# Editing a nanobody against the translation repressor RelE

Target, RelE from Alphaproteobacteria: MNKPFWKVVFTTKSEKTFFKLEVKVQKQIQGYLRTKIATSMNPRRLGKPLSGKLSGFWRYRVGDYRLICSIQDDELIVLMVTIGHRKDIYH

Starting nanobody, numbered sequentially along the chain: QVQLQESGGGLVQTGGSLRLSCKASGRTDLGNANAWSRQAPGKQREFVASITRVAGRTYYSGSVKGRFTVSRDNAKETVYLQMNDLKPEDSAVYYCAAAFVLVGNGDLSDYDYWGRGTQVTVSS

Modelled complex:
């Protein structure tokens, strides 16, 4: 039996944020998602769960940026909810 | 496996119009981003237009902006390129592409699948 493949999906807001980023950052995020997350491997093997008010979300780190995601096991989707610089996310 | 099939190419006079179509087959999913590129004989492949699945964000090369319109019909899993006011320099093989994740504006290097192409020839 073939392993399931995970899809990466963006919200309208996270898509908008992605295109406002510097091109170098866009390529870093795209490369990370393509090679590490949108694969047959467990998306929770990387990143960390969030707690508190963000309980239930997952966080990935790509350089100085953080990707806050909802991992939807039944759909095999990693939903990009928020993309932010580490300095902005802690405000 | 995703396969892309372009159609709608042909011979047209300067000032004319064509509409290209690109359909996904196999898994029937166009992914999160789609692009059109073109290549004339002896030239490098160049970016033409792109569109995103969720927000429908479009981006055009300067050479086609205002004349070409990219669109996507999610129900039909089809991407279109409406080409108006065609010029001889628009003659090329046109290719469509799909990517699993977003690809930056104007960038062709990270698209995952490409179609076989459709010829557009604009006579003077």
């Amino acid at each position: 039996m073939n392993k399931p493949f995970w899809k990466v999906v963006f919200t309208t807001k996270s898509e908008k944020t992605f295109f406002k980023l510097e091109v170098k950052v866009q390529k870093q995020i795209q490369g990370y998602l393509r090679t590490k997350i949108a694969t047959s491997m467990n998306p929770r093997r990387l990143g960390k769960p969030l707690s508190g008010k963000l309980s239930g979300f997952w966080r990935y780190r790509v350089g100085d940026y953080r990707l806050i995601c909802s991992i939807q096991d039944d759909e095999l989707i990693v939903l990009m909810v928020t993309i932010g610089h580490r300095k902005d996310i802690y405000h | 496996q995703v396969q892309l099939q372009e159609s709608g190419g042909g011979l047209v006079q300067t000032g004319g119009s064509l509409r290209l179509s690109c359909k996904a087959s196999g898994r029937t999913d166009l992914g999160n981003a789609n692009a059109w590129s073109r290549q004339a004989p002896g030239k490098q492949r160049e970016f033409v237009a792109s569109i995103t699945r969720v927000a429908g964000r479009t981006y055009y090369s300067g050479s086609v902006k205002g004349r070409f319109t990219v669109s996507r019909d999610n129900a039909k899993e089809t991407v279109y390129l409406q080409m108006n006011d065609l010029k001889p320099e628009d003659s090329a093989v046109y290719y469509c592409a799909a990517a699993f994740v977003l690809v930056g504006n104007g960038d062709l290097s990270d698209y995952d699948y490409w179609g076989r192409g459709t010829q557009v020839t604009v006579s003077s």

All structures and binding effects described here were computed, and none was measured.

## Leucine 102 to asparagine

Changing leucine 102 to asparagine in CDR3 gave a poorer predicted binder than the starting design. Leucine had rested against the target's Phe10, Glu15, Phe18 and Phe19, whereas the variant could not be placed reliably on RelE. A polar amide probably suited this largely aromatic patch badly.

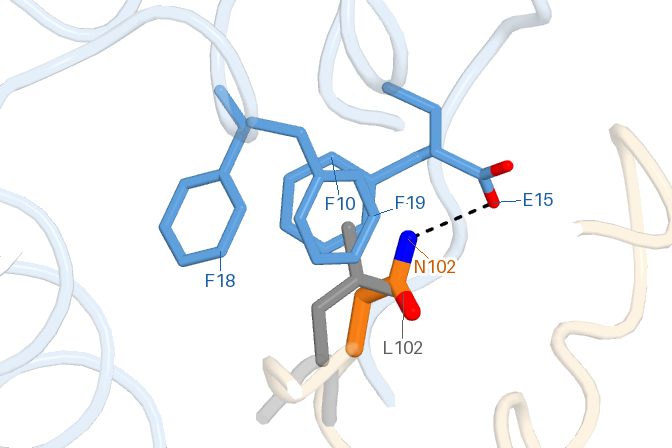
Leucine 102 (gray) to asparagine (orange), with the target's Phe10, Glu15, Phe18 and Phe19 in blue. Throughout, dashed lines are the polar contacts of just the one model drawn; only those that persist from model to model count as bonds in the text.

## Phenylalanine 100 to valine

The CDR3 edit phenylalanine 100 to valine was predicted to be helpful, and this variant became the incumbent. Phenylalanine had only grazed the target's Val8; valine grazed both Val8 and Arg34. The binder's Val101 lost its packing with Val8, and its Asp110 with Gln30, so the contacts did not explain the gain.

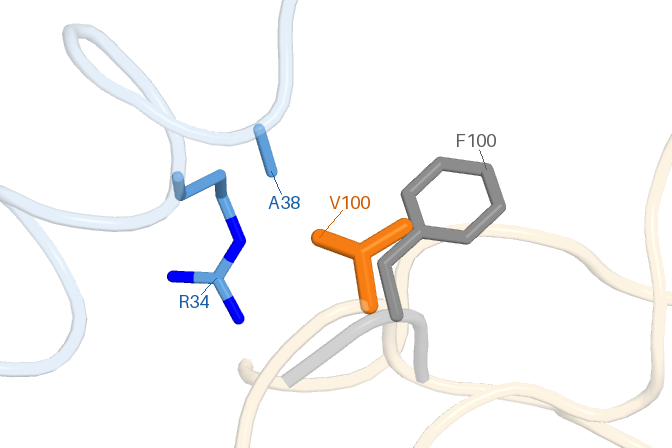
Phenylalanine 100 to valine, beside the target's Arg34 and Ala38.

## Valine 100 to isoleucine

Lengthening valine 100 to isoleucine was predicted to be harmless but no improvement, so valine stayed. The extra carbon turned a marginal contact with the target's Arg34 into real packing, to no evident benefit.

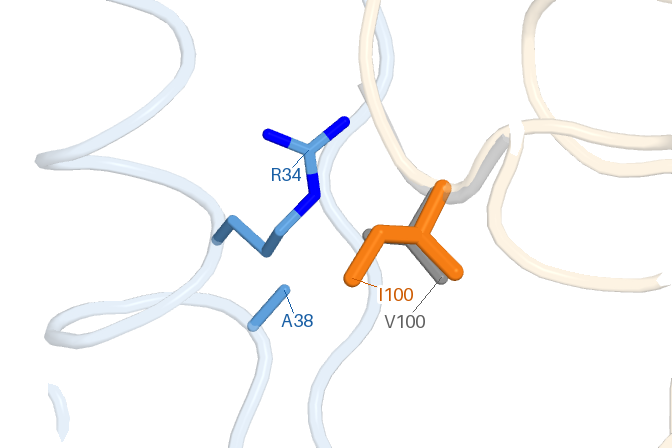
Valine 100 to isoleucine, beside the target's Arg34 and Ala38.

## Leucine 102 to isoleucine

Editing leucine 102 to isoleucine produced a poorer predicted binder than the incumbent. Both isomers met the target's Phe10, Glu15, Phe18 and Phe19 and made a backbone hydrogen bond to Gln30. With partners and hydrophobicity essentially unchanged, side-chain shape was the likely difference.

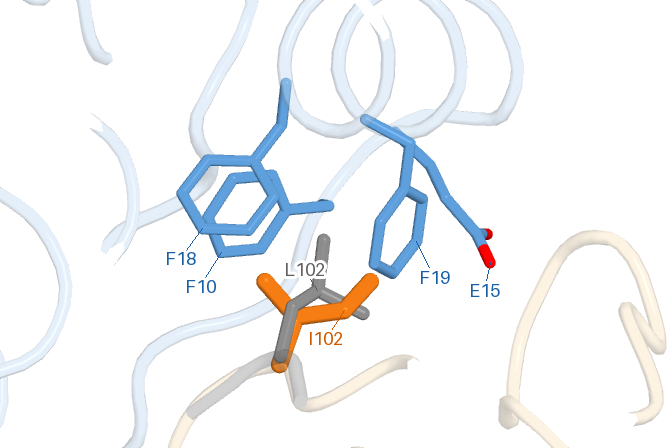
Leucine 102 to isoleucine, with the target's Phe10, Glu15, Phe18 and Phe19.

## Aspartate 29 to leucine and aspartate 112 to glutamate

Together, aspartate 29 to leucine in CDR1 and aspartate 112 to glutamate in CDR3 were predicted to be harmful. Uncharged Leu29 replaced a salt bridge to the target's Lys7 with simple packing. Glu112 kept the salt bridge to the target's Arg34 and also lay against it. Either edit could have been responsible.

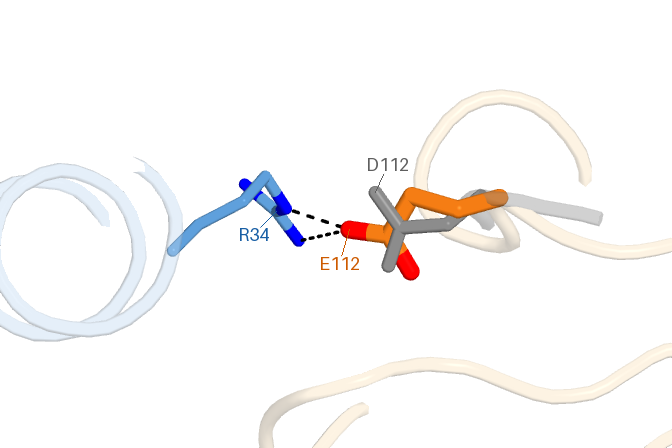
Aspartate 112 to glutamate, with the target's Arg34.

## Glycine 56 to valine and valine 100 to isoleucine

Pairing glycine 56 to valine in CDR2 with valine 100 to isoleucine left predicted binding about level, and the incumbent stood. Like glycine, Val56 only brushed the target's Glu15, while Ile100 again leaned on Arg34. The added side chain at 56 was apparently tolerated.

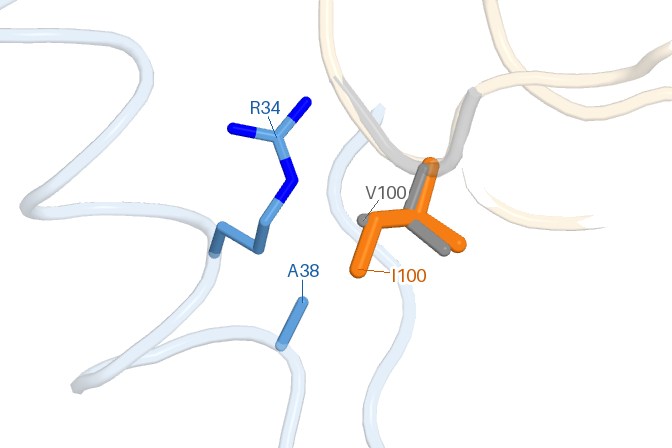
Valine 100 to isoleucine, near the target's Arg34 and Ala38.

## Alanine 33 to serine

Alanine 33 to serine, in CDR1, was predicted to be harmless, though it did not displace the incumbent. Neither residue made lasting contact with RelE, so the new hydroxyl had no obvious partner there.

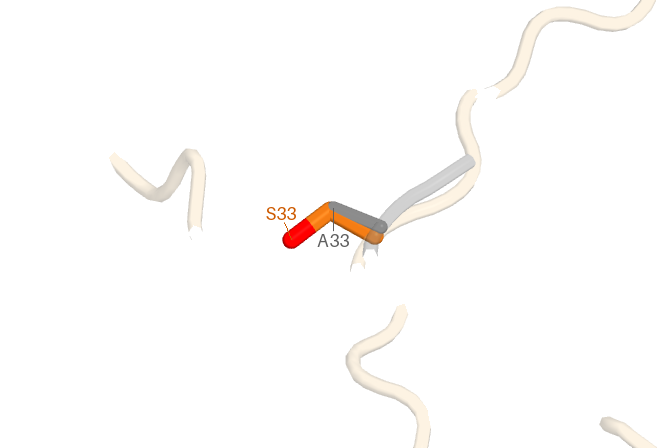
Alanine 33 to serine, with no target residue near enough to draw.

## Glycine 56 to alanine and aspartate 112 to glutamate

The variant combining glycine 56 to alanine with aspartate 112 to glutamate was a much poorer predicted binder. Ala56 still just skimmed the target's Glu15, and Glu112 still paired with Arg34. The binder's Asp110 gained packing with the target's Gln30, but Leu102 lost its backbone hydrogen bond to that residue, perhaps reflecting a shift in CDR3.

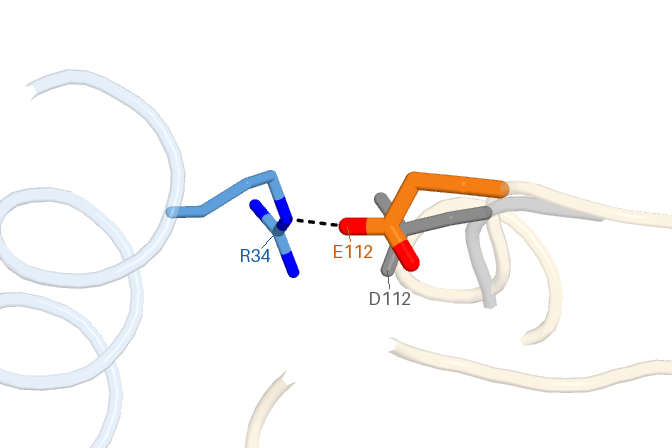
Aspartate 112 to glutamate, beside the target's Arg34.

## Valine 54 to methionine and valine 100 to phenylalanine

Valine 54 to methionine in CDR2, together with valine 100 to phenylalanine, was predicted to be neutral and was not kept. Val54 had lain against the target's Thr12; the longer methionine also reached Thr11 and Glu15, hydrogen-bonding to Glu15 through the backbone. The binder's Ala55 gained contact with Lys16, while Phe100 only grazed the target's Phe5 and Val8. Since phenylalanine had been less favorable than valine, methionine may have offset its return.

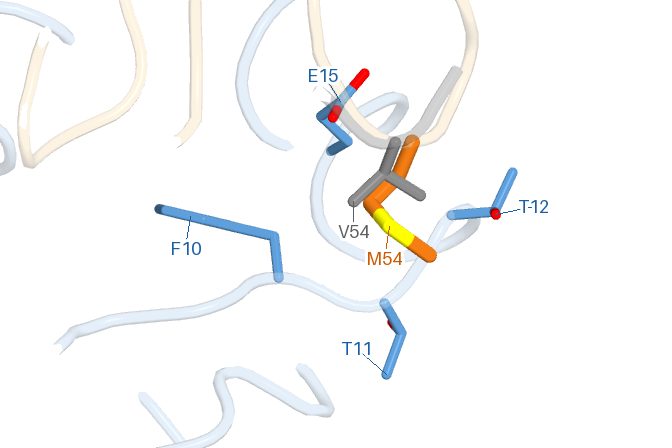
Valine 54 to methionine, with the target's Phe10, Thr11, Thr12 and Glu15.

## Aspartate 112 to glutamate

On its own, aspartate 112 to glutamate was predicted to be harmful. The salt bridge to the target's Arg34 survived with added packing, and the binder's Asp110 gained contact with Gln30. The longer acid may have fitted less comfortably despite these contacts. This edit could account for at least part of both earlier losses involving it, leaving the effect of Leu29 unresolved.

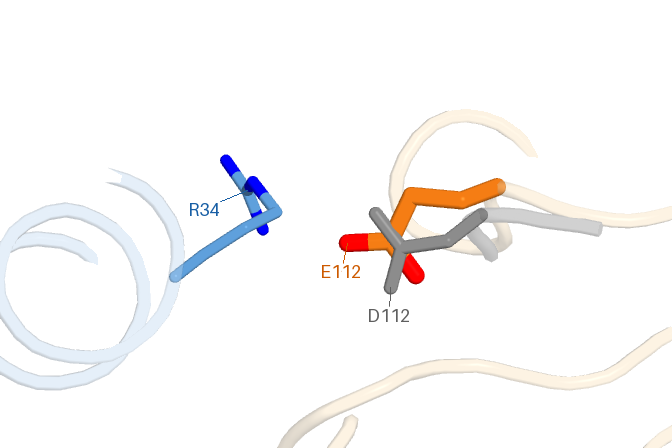
Aspartate 112 to glutamate as a single edit, with the target's Arg34.

## Alanine 33 to serine and glycine 56 to leucine

Alanine 33 to serine plus glycine 56 to leucine yielded a better predicted binder, and both edits entered the incumbent. Ser33 stayed clear of RelE, and Leu56, like glycine, made only glancing contact with the target's Glu15. Serine alone had been neutral, which pointed to leucine or the combination, but the contacts offered no explanation.

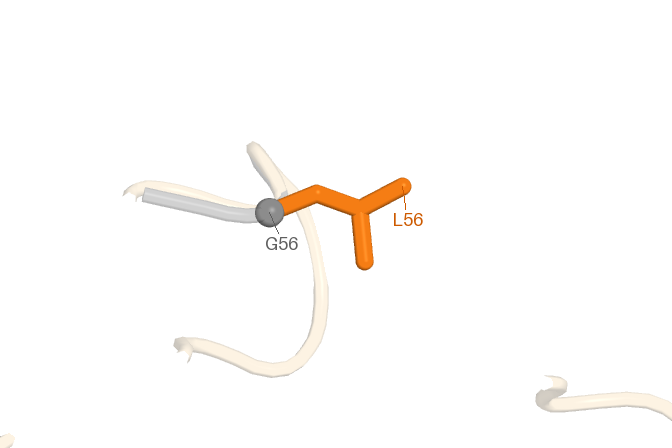
Glycine 56 to leucine, with no target residue near enough to draw.

## Valine 103 to tyrosine

Enlarging valine 103 to tyrosine in CDR3 was predicted to be very harmful. Valine had lightly touched the target's Phe19, Gln30 and Arg34; tyrosine retained only the faint contacts with Phe19 and Gln30. The binder's Asp107 also lost its salt bridge to the target's Lys27, suggesting that the ring disturbed the loop.

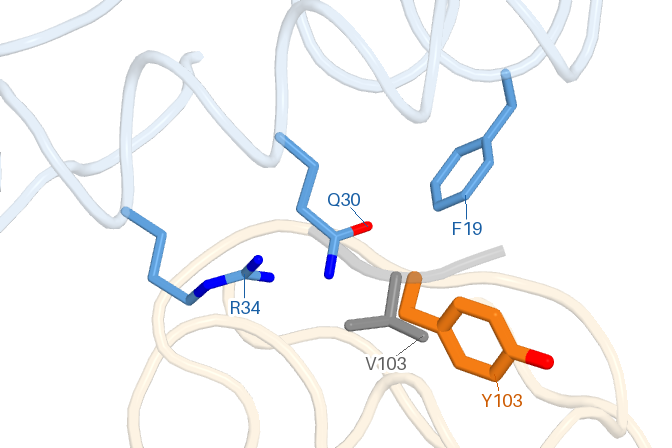
Valine 103 to tyrosine, with the target's Phe19, Gln30 and Arg34.

## Glycine 104 to leucine and aspartate 112 to valine

A far poorer predicted binder resulted from glycine 104 to leucine with aspartate 112 to valine, both in CDR3. Glycine had skimmed the target's Phe19, Gln26 and Gln30, whereas leucine settled against Phe19. Val112 could not form the salt bridge to the target's Arg34, and the binder's Asp110 lost its backbone hydrogen bond to that arginine. Losing the charge, glycine's flexibility, or both may have been costly.

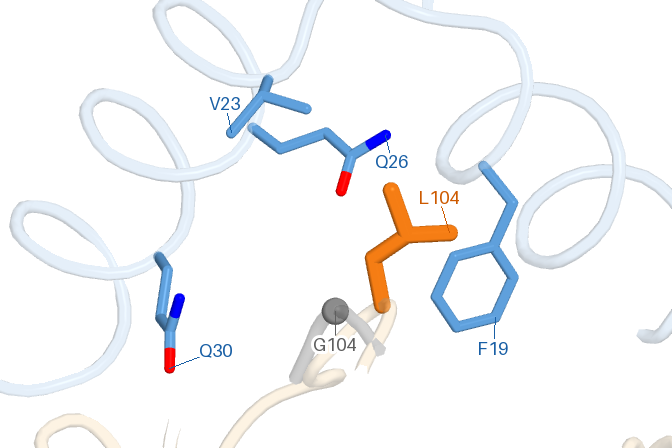
Glycine 104 to leucine, with the target's Phe19, Val23, Gln26 and Gln30.

## Alanine 55 to histidine

In CDR2, alanine 55 to histidine was predicted to be harmful. Histidine kept alanine's packing and backbone hydrogen bond with the target's Glu15 and also reached Thr12 and Lys16. The wider contact did not pay, possibly because the polar ring shed water without gaining a hydrogen bond in return.

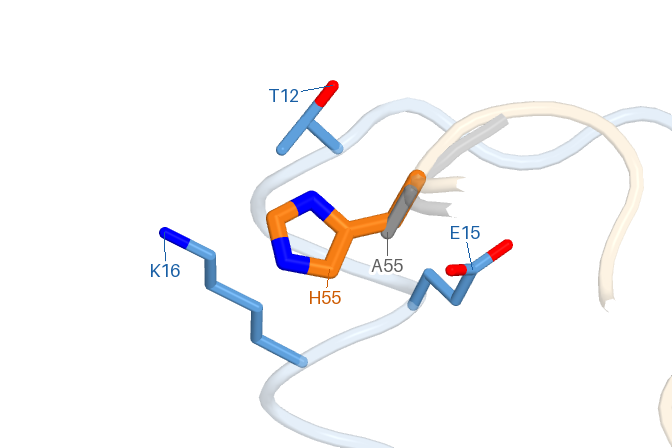
Alanine 55 to histidine, with the target's Thr12, Glu15 and Lys16.

## Leucine 102 to proline

With leucine 102 to proline, the nanobody was a better predicted binder and became the new incumbent. Proline gave up packing with the target's Glu15 but kept Phe10, Phe18, Phe19 and the backbone hydrogen bond to Gln30. The binder's Ala55 now met Lys16, and its Val100 met Arg34. Unlike asparagine or isoleucine, proline may have offered a compact nonpolar surface while holding the loop in a suitable shape.

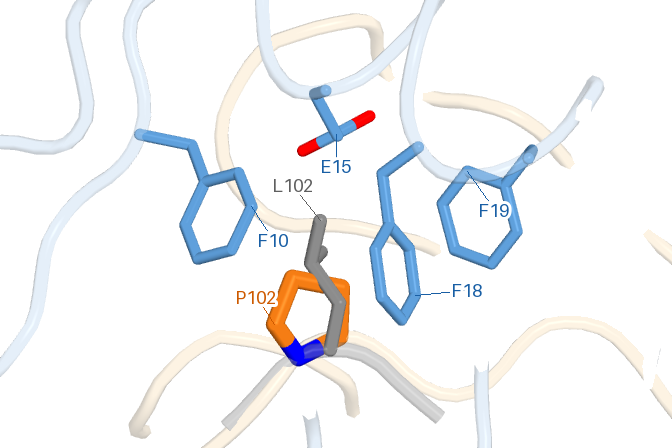
Leucine 102 to proline, with the target's Phe10, Glu15, Phe18 and Phe19.

## Valine 101 to glutamine and valine 103 to asparagine

The CDR3 edits valine 101 to glutamine and valine 103 to asparagine were jointly predicted to be very harmful. Val101 had nestled against the target's Gln30, Leu33 and Arg34, whereas glutamine met Phe18 and Gln30. Asn103 brushed Phe19 but no longer Gln30. The binder's Asn32 and Val100 gained packing, but its Pro102 and Asp110 lost their backbone hydrogen bonds to the target's Gln30 and Arg34. The polar pair seemed to unseat the loop.

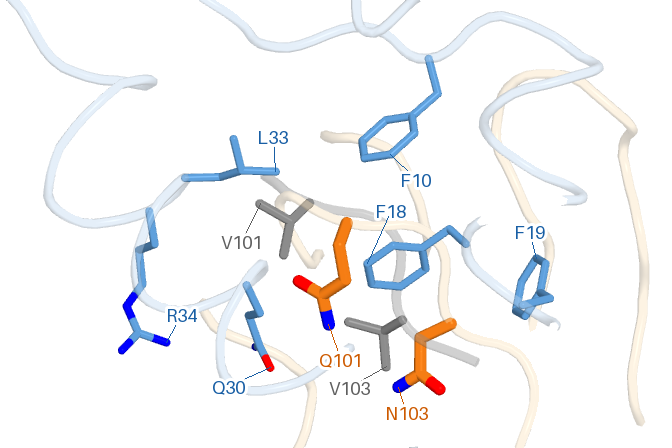
Valine 101 to glutamine and valine 103 to asparagine, with the target's Phe10, Phe18, Phe19, Gln30, Leu33 and Arg34.

## Valine 103 to asparagine

Valine 103 to asparagine alone also gave a much poorer predicted binder, so the previous loss need not have involved Gln101. The light contacts with the target's Phe19 and Gln30 were unchanged and did not explain the drop. Taken with the tyrosine result, this suggested that a small nonpolar residue here supported the loop's shape.

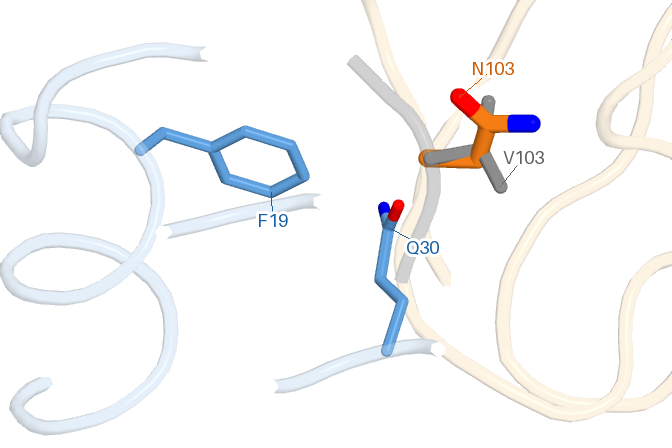
Valine 103 to asparagine, with the target's Phe19 and Gln30.

## Asparagine 32 to glutamate and aspartate 110 to valine

Asparagine 32 to glutamate in CDR1 and aspartate 110 to valine in CDR3 were together predicted to be helpful, and both were kept. Residue 32's hydrogen bond moved from the target's Val8 backbone to that of Phe10. Val110 traded a salt bridge with the target's Lys27 for packing against Gln30, keeping the backbone hydrogen bond to Arg34.

Elsewhere, the binder's Val54 gained packing with Thr11 and Glu15, and its Val100 with Ala38. Val54 lost its backbone hydrogen bond to Glu15, and the binder's Arg53 and Ala55 parted from Val9 and Lys16, respectively. Neither edit was tested alone, so neither could be credited.

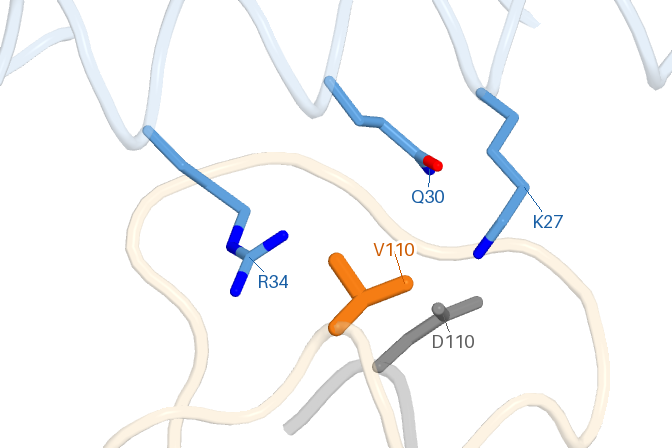
Aspartate 110 to valine, with the target's Lys27, Gln30 and Arg34.

## The resulting nanobody

The best design overall was this last incumbent, a far better predicted binder than the start, with a confidently modelled interface. It carried Glu32, Ser33, Leu56, Val100, Pro102 and Val110.

Final sequence: QVQLQESGGGLVQTGGSLRLSCKASGRTDLGESNAWSRQAPGKQREFVASITRVALRTYYSGSVKGRFTVSRDNAKETVYLQMNDLKPEDSAVYYCAAAVVPVGNGDLSVYDYWGRGTQVTVSS

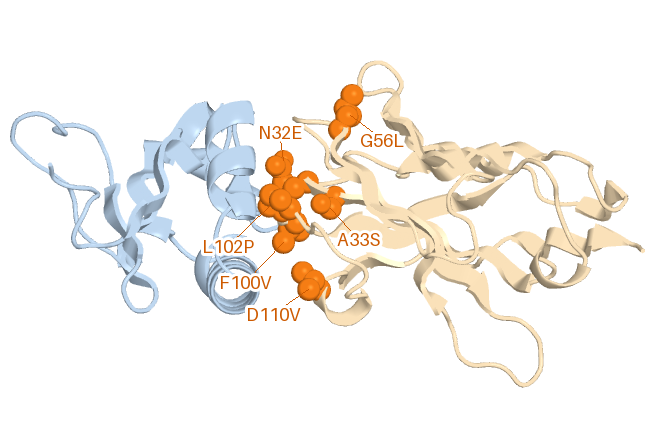
The final complex, with RelE in pale blue, the nanobody in pale orange and the changed side chains as orange spheres.

## What RelE wants from a binder

The predictions favored a compact, nonpolar stretch of CDR3. Pro102 covered the target's Phe10, Glu15, Phe18 and Phe19, while Val100, Val101 and Val110 lay along the surface formed by Gln30, Leu33, Arg34 and Ala38. Isoleucine served equally well at 100, and valine was preferred at 103 despite its slight contact.

Around this core, the binder's Asp29, Asp107 and Asp112 paired with the target's Lys7, Lys27 and Arg34, with the shorter acid favored at 112. The binder's Glu32 and Arg53 hydrogen-bonded to the target's Phe10 backbone, its Thr52 to Glu15 and its Ser109 to Lys27. In CDR2, Val54 covered the target's Thr11, Thr12 and Glu15, and Arg57 lay against Phe19.

The predictions disfavored asparagine or isoleucine at 102, tyrosine or asparagine at 103, histidine at 55, glutamate at 112, and Leu104 combined with Val112. They favored side chains that appeared to fit the loops over those that merely added contacts.